Edits to a nanobody against a LysR-family regulatory protein

The target was a regulatory helix-turn-helix protein of the LysR family from Pseudomonadota, possibly a single domain of it.

Target sequence: MDWDNLRFFLELSRAKKLTVAARRLGVDHTTVARRVPALEKSLGQPLFIRDGSGYGPTEAGHRLLV

Starting nanobody, numbered sequentially along the chain: QVQLQESGGGLVQPGGSLRLSCAASGTPSFVGTTGWYRQAPGKERELVASINFLGRIKYAESVEGRFTISRDNVKNTLYLQMNSLKPEDTAMYYCRDYLFQSWGQGTQVTVSS

Predicted structure:
């Protein structure tokens, strides 16, 4: 597991959109789009529900933020 | 899923020390909020120490200054260093992984002269 992926998770949870999170992190949006699913795979847990262009946390996503 | 196994409990004299370990198996664990709880006979299970994914630590007042929680993400292990043990610390100690909603089976700590 790459622990730096938690930083991407945290920023996407705040920003709710890939492009906003990417801008705040100083990376291309494809980096966020790649690293968050990598974290989800390493944990075996979906952390976001994707609705249109927005992202909201799953129950597991909420538990990770607590 | 994550399976948790505590170890390191035992019988110790007042003023003694023990180090508890909680090994996780399965996916990487102790990523989110994790911690140690204890349950004395006839009492409810209570939080002893917790650490969240940002590294923020909380201790119960009764153990602050005596107990230290830590985690090793390489070994996938959570620790509780218990110093200056008192008879009041006698309990079954459990680890918990909040993200996976998992408990260990517990390890007994008994502090008596």
């Amino acid at each position: 597991m790459d622990w730096d992926n938690l930083r991407f998770f945290l920023e996407l949870s705040r920003a709710k959109k890939l492009t906003v999170a990417a801008r705040r992190l100083g990376v291309d949006h494809t980096t966020v789009a790649r690293r968050v699913p990598a974290l989800e795979k390493s944990l075996g847990q979906p952390l976001f529900i994707r609705d249109g262009s927005g992202y909201g946390p799953t129950e597991a996503g909420h538990r990770l933020l607590v | 899923q994550v399976q948790l196994q505590e170890s390191g409990g035992g019988l110790v004299q007042p003023g003694g020390s023990l180090r508890l370990s909680c090994a996780a198996s399965g996916t990487p664990s102790f990523v989110g909020t994790t911690g140690w709880y204890r349950q004395a006979p006839g009492k409810e299970r209570e939080l002893v120490a917790s650490i969240n994914f940002l590294g923020r630590i909380k201790y119960a007042e009764s153990v602050e200054g005596r107990f230290t929680i830590s985690r090793d993400n390489v070994k996938n292990t959570l620790y509780l260093q218990m110093n200056s043990l008192k008879p009041e610390d006698t309990a079954m100690y459990y680890c918990r992984d909040y993200l996976f909603q998992s408990w260990g089976q517990g390890t007994q700590v008994t502090v008596s002269s």

All structures and binding outcomes described here were predicted by computer, and none was measured.

The binder edit G32F, in CDR1, gave a far lower predicted affinity than the starting design. G32 had only grazed target L64, and the variant could not be placed reliably, suggesting too little room for a ring.

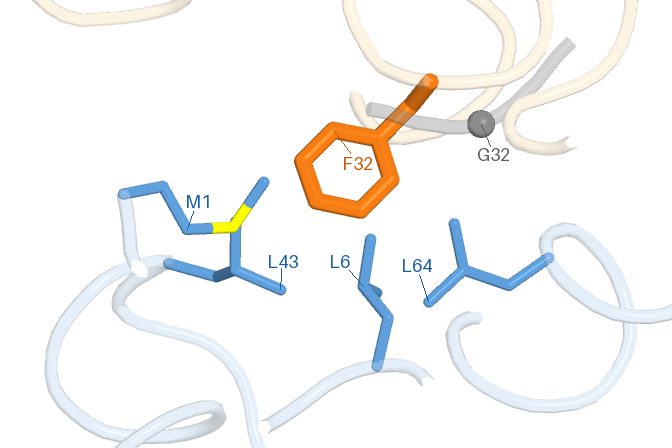
G32F near target M1, L6, L43 and L64, with the old side chain in gray, the new in orange and target residues in blue. The close-ups each come from a single predicted structure, whose polar contacts are dashed; the description keeps to bonds found in a majority of the models.

T33R/F100P was expected to reduce affinity greatly. Binder T33 had hydrogen-bonded to the backbone of target V66, while binder F100 had brushed target L43 and Q45. No dependable complex emerged, and the effects of the two edits could not be separated.

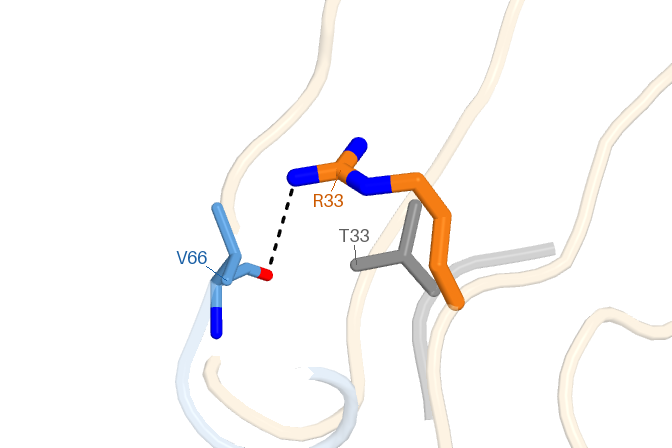
T33R beside target V66.

F100Y raised predicted affinity and became the running best. Where the CDR3 phenylalanine had made only glancing contact, tyrosine hydrogen-bonded to the backbone of target L43 and rested against Q45. The added hydroxyl probably anchored an otherwise loosely held ring.

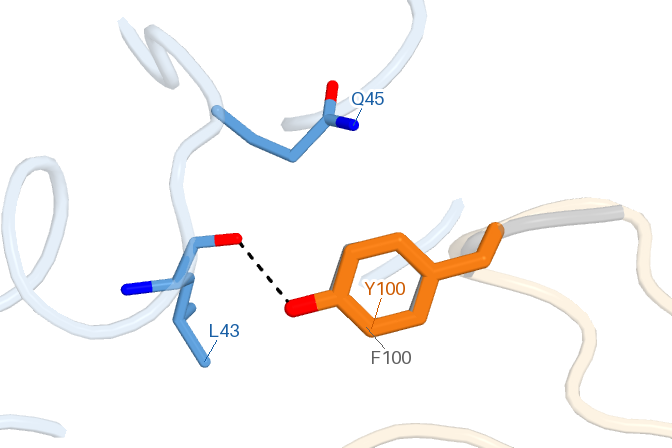
F100Y with target L43 and Q45.

With Y98W, predicted affinity was lower than for the running best. Binder Y98, in CDR3, had lain against target R63 and V66. Tryptophan made a backbone hydrogen bond to R63 but lost that packing, perhaps because the larger ring fitted poorly.

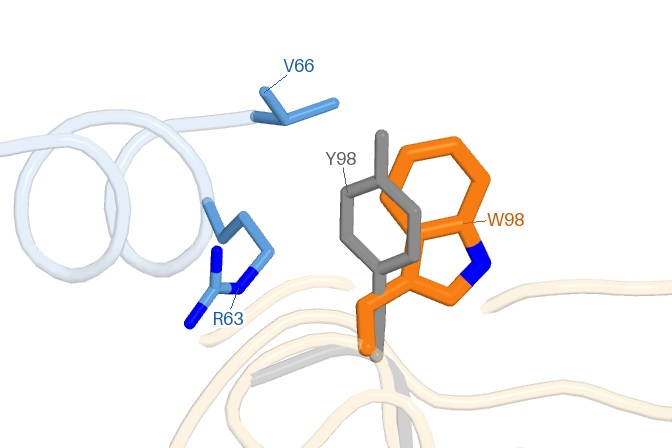
Y98W with target R63 and V66.

T27I/Y100W lowered predicted affinity sharply and left the binding mode uncertain. Binder T27 had only skirted target S42 and L43, whereas Y100 had bonded to the L43 backbone. Loss of the tyrosine hydroxyl was a plausible cause, although neither edit was isolated.

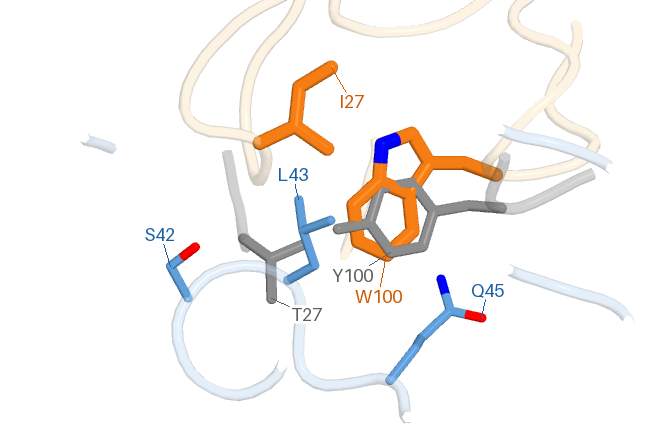
Y100W and T27I with target S42, L43 and Q45.

Y98V was expected to enhance affinity and joined F100Y in the running best. Valine kept the packing against target R63 and added a backbone hydrogen bond to it. Its contact with target V66 lapsed, as did that between binder F53 and target L10. A compact, β-branched side chain may have let the CDR3 backbone settle against the target helix.

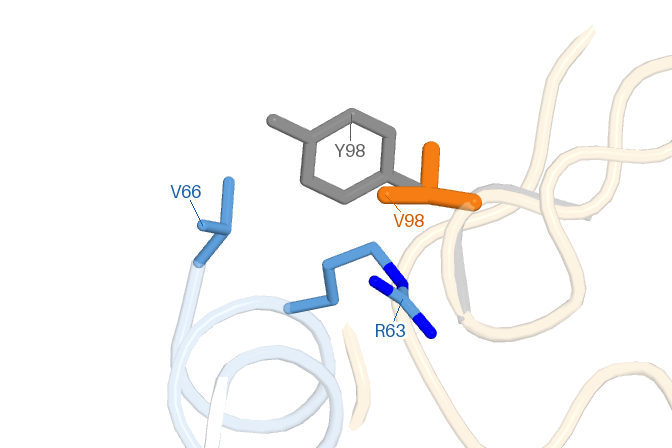
Y98V with target R63 and V66.

Predicted affinity was much lower for L54S/V98Y. In CDR2, serine lost the marginal contact of binder L54 with target L10. The restored tyrosine regained target V66 and kept the backbone bond to R63, so that bond alone did not explain valine's advantage. Binder F53 shifted from target L64 to L10, and new CDR1 contacts apparently did not compensate.

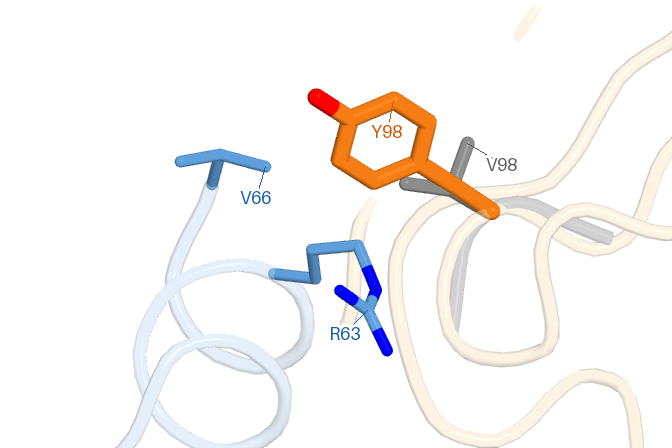
V98Y with target R63 and V66.

F53H, in CDR2, was expected to reduce affinity substantially. Phenylalanine had rested on target L64 and L65, while histidine met L10 and L65 and hydrogen-bonded to the L64 backbone. That bond probably did not repay the cost of burying a more polar ring among leucines.

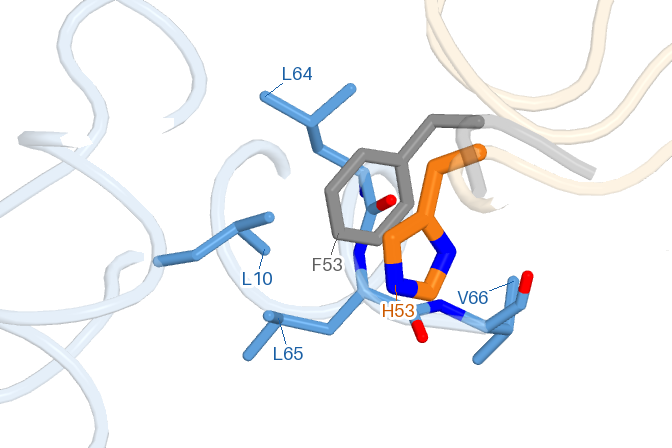
F53H with target L10, L64, L65 and V66.

F53D gave a far lower predicted affinity and no reliable binding mode. Replacing the ring that covered target L64 and L65 with a short carboxylate presumably removed hydrophobic packing and left a charge without a partner.

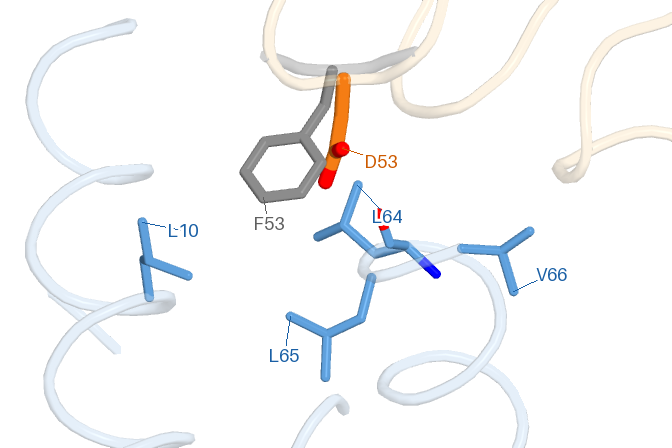
F53D laid onto the earlier design's pose, with target L10, L64, L65 and V66.

For T27I/T33R, predicted affinity was higher, and both CDR1 edits entered the running best. Binder I27 made no lasting target contact. R33 kept threonine's hydrogen bond to the backbone of target V66 and also packed against that residue, as its long side chain would allow. Nearby, binder P28 reached target L43, and binder S29 gained packing and a hydrogen bond with target W3. Binder F53 and L99 lost target L65 and L43, respectively. The result cast suspicion on F100P and Y100W in the earlier pairs, although the background had since changed.

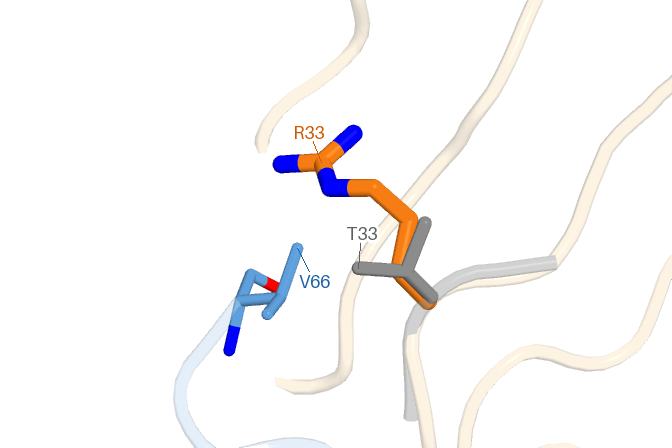
T33R beside target V66.

V98D lowered predicted affinity steeply relative to the new running best. Aspartate retained the backbone bond to target R63 but lost the packing and formed no salt bridge. Neighboring binder L99 also slipped from target L64 to L43. Nonpolar contact with this arginine seemed to matter more than an opposite charge.

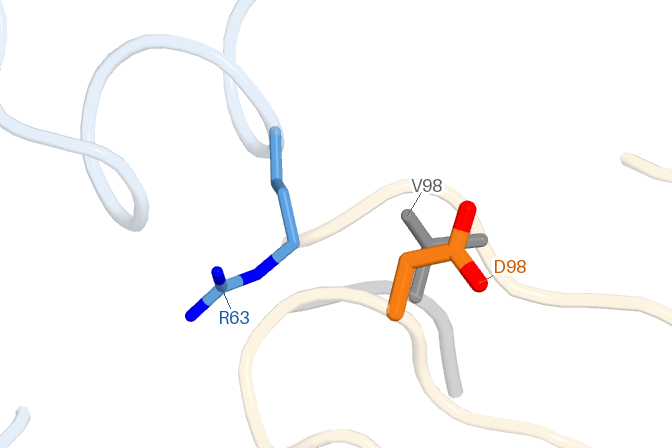
V98D beside target R63.

R33W/F53V was expected to reduce affinity greatly, and no trustworthy complex was obtained. In the running best, binder R33 held target V66, and binder F53 sat among target W3, L6, F9 and L64. Valine may have underfilled that patch, or tryptophan may have crowded V66.

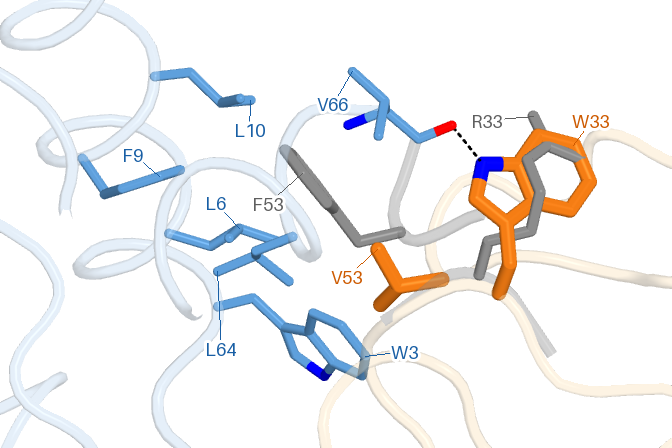
F53V and R33W with target W3, L6, F9, L10, L64 and V66.

The reversion R33T left predicted affinity much lower. Threonine still bonded to the backbone of target V66 but no longer packed against it. Binder P28 lost target M1, and target W3 lost both its hydrogen bond from binder S29 and its contact with binder F53. This variant isolated the contribution of arginine, which appeared to help seat the surrounding loops.

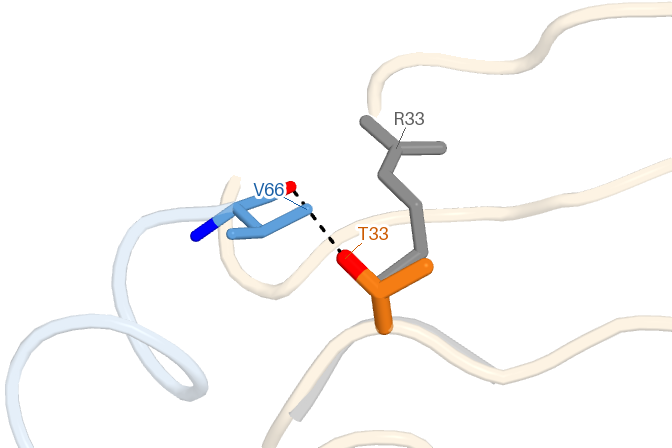
R33T beside target V66.

Predicted affinity fell a long way with L99Y/Y100F. Binder Y99 retained leucine's contacts with target A60, R63 and L64 and extended to L43 and L47, but binder F100 lost the L43 backbone bond and the Q45 packing. Binder P28, V31 and V98 also lost contacts. The missing hydroxyl and displacement by the bulkier residue 99 could both have contributed.

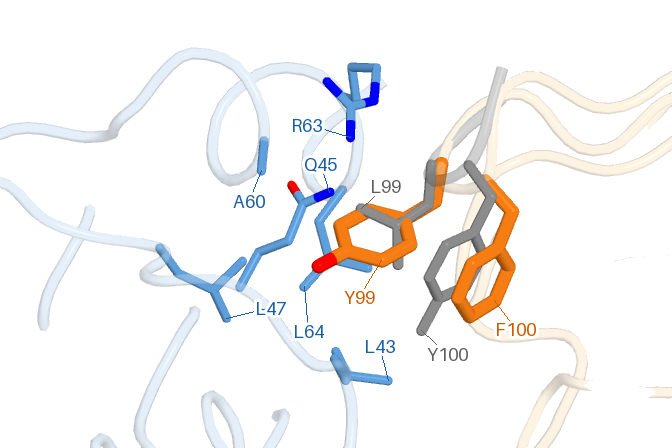
L99Y and Y100F with target L43, Q45, L47, A60, R63 and L64.

N52L/F53L was expected to reduce affinity. Binder residue 52 lost its faint contact with target V66. Binder L53 kept target L6 and L64 and gained L10, but gave up the aromatic W3 and F9. Binder P28, S29 and N73 also lost interactions with target M1 or W3. Leucine seemed an incomplete substitute for the ring, though N52L may have shared the blame.

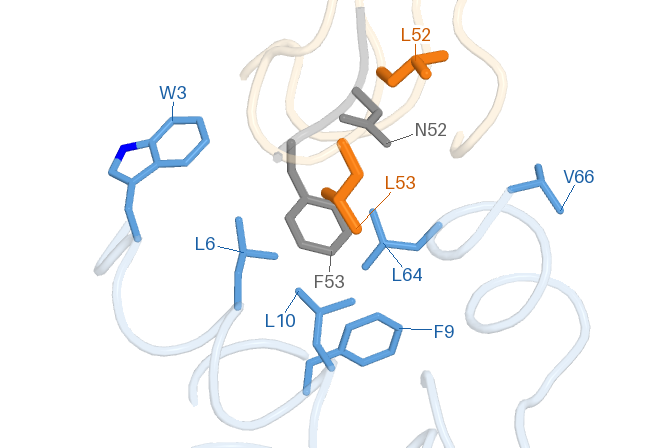
F53L and N52L with target W3, L6, F9, L10, L64 and V66.

V98T/L99F gave a much lower predicted affinity. Threonine hydrogen-bonded to the backbone of target R63 without valine's packing. Phenylalanine spread onto target L43, Q45 and L47, while binder P28, S29 and V31 lost interactions with target L43, W3 and L6, respectively. As with L99Y, a ring here may have gained contact at the expense of CDR1.

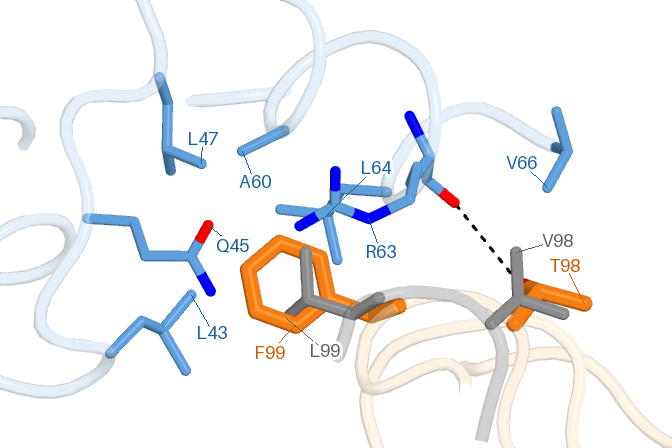
L99F and V98T with target L43, Q45, L47, A60, R63, L64 and V66.

With F30L/N52L, predicted affinity dropped sharply and the binder's placement became uncertain. Binder F30 and N52 had only brushed target W3 and V66, respectively, so direct contacts did not explain the loss.

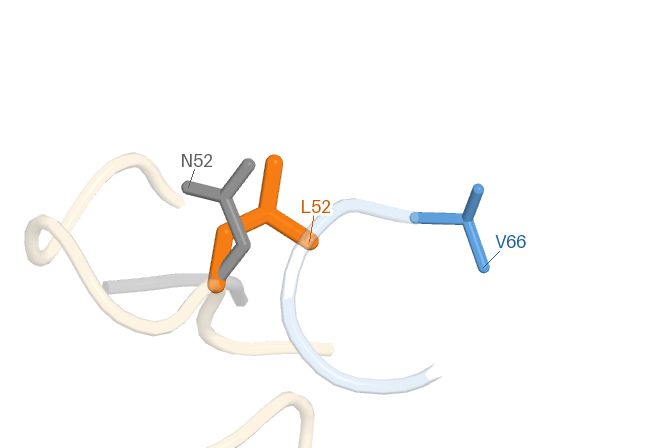
N52L beside target V66.

G32M was expected to reduce affinity severely and yielded no dependable complex. Flexible methionine fared as poorly as phenylalanine had, suggesting that this spot beside target L64 needed the small size or backbone freedom of glycine.

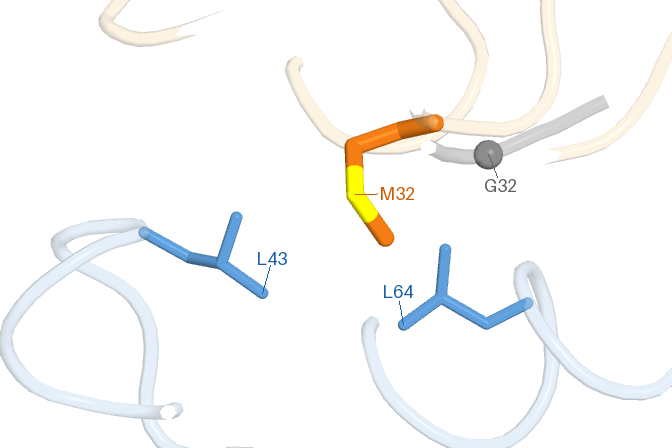
G32M with target L43 and L64.

The best design overall was T27I/T33R/Y98V/F100Y. Its predicted affinity was far higher than that of the starting nanobody, and its interface was modelled with moderate confidence.

Final sequence: QVQLQESGGGLVQPGGSLRLSCAASGIPSFVGRTGWYRQAPGKERELVASINFLGRIKYAESVEGRFTISRDNVKNTLYLQMNSLKPEDTAMYYCRDVLYQSWGQGTQVTVSS

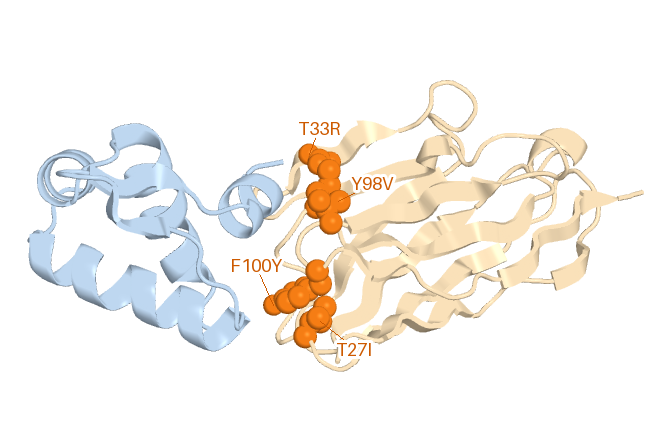
The final complex, with the target in pale blue, the binder in pale orange and side chains that differ from the start as orange spheres.

Taken together, the predictions favored a binder that covered the target's hydrophobic helical surface and hydrogen-bonded to exposed backbone around it. Phenylalanine was preferred at binder position 53, against target W3, L6, F9 and L64. Arginine at 33 engaged target V66, and tyrosine at 100 reached the backbone of target L43. Moderately sized aliphatic residues suited the stretch from target A60 to L64, with binder V98 and L99 both making backbone bonds to R63. Binder P28, S29 and V31 covered target M1, W3, L6 and L43 but were never varied, and I27 had no demonstrated benefit of its own.

The predictions disfavored bulk in place of binder G32, polar or charged residues at 53, and large rings or a carboxylate at 98. On the weaker evidence of paired edits, they also argued against aromatics at 99, proline or tryptophan at 100, and leucine at 52. Extra contact at one position did not reliably improve predicted binding when packing was lost elsewhere.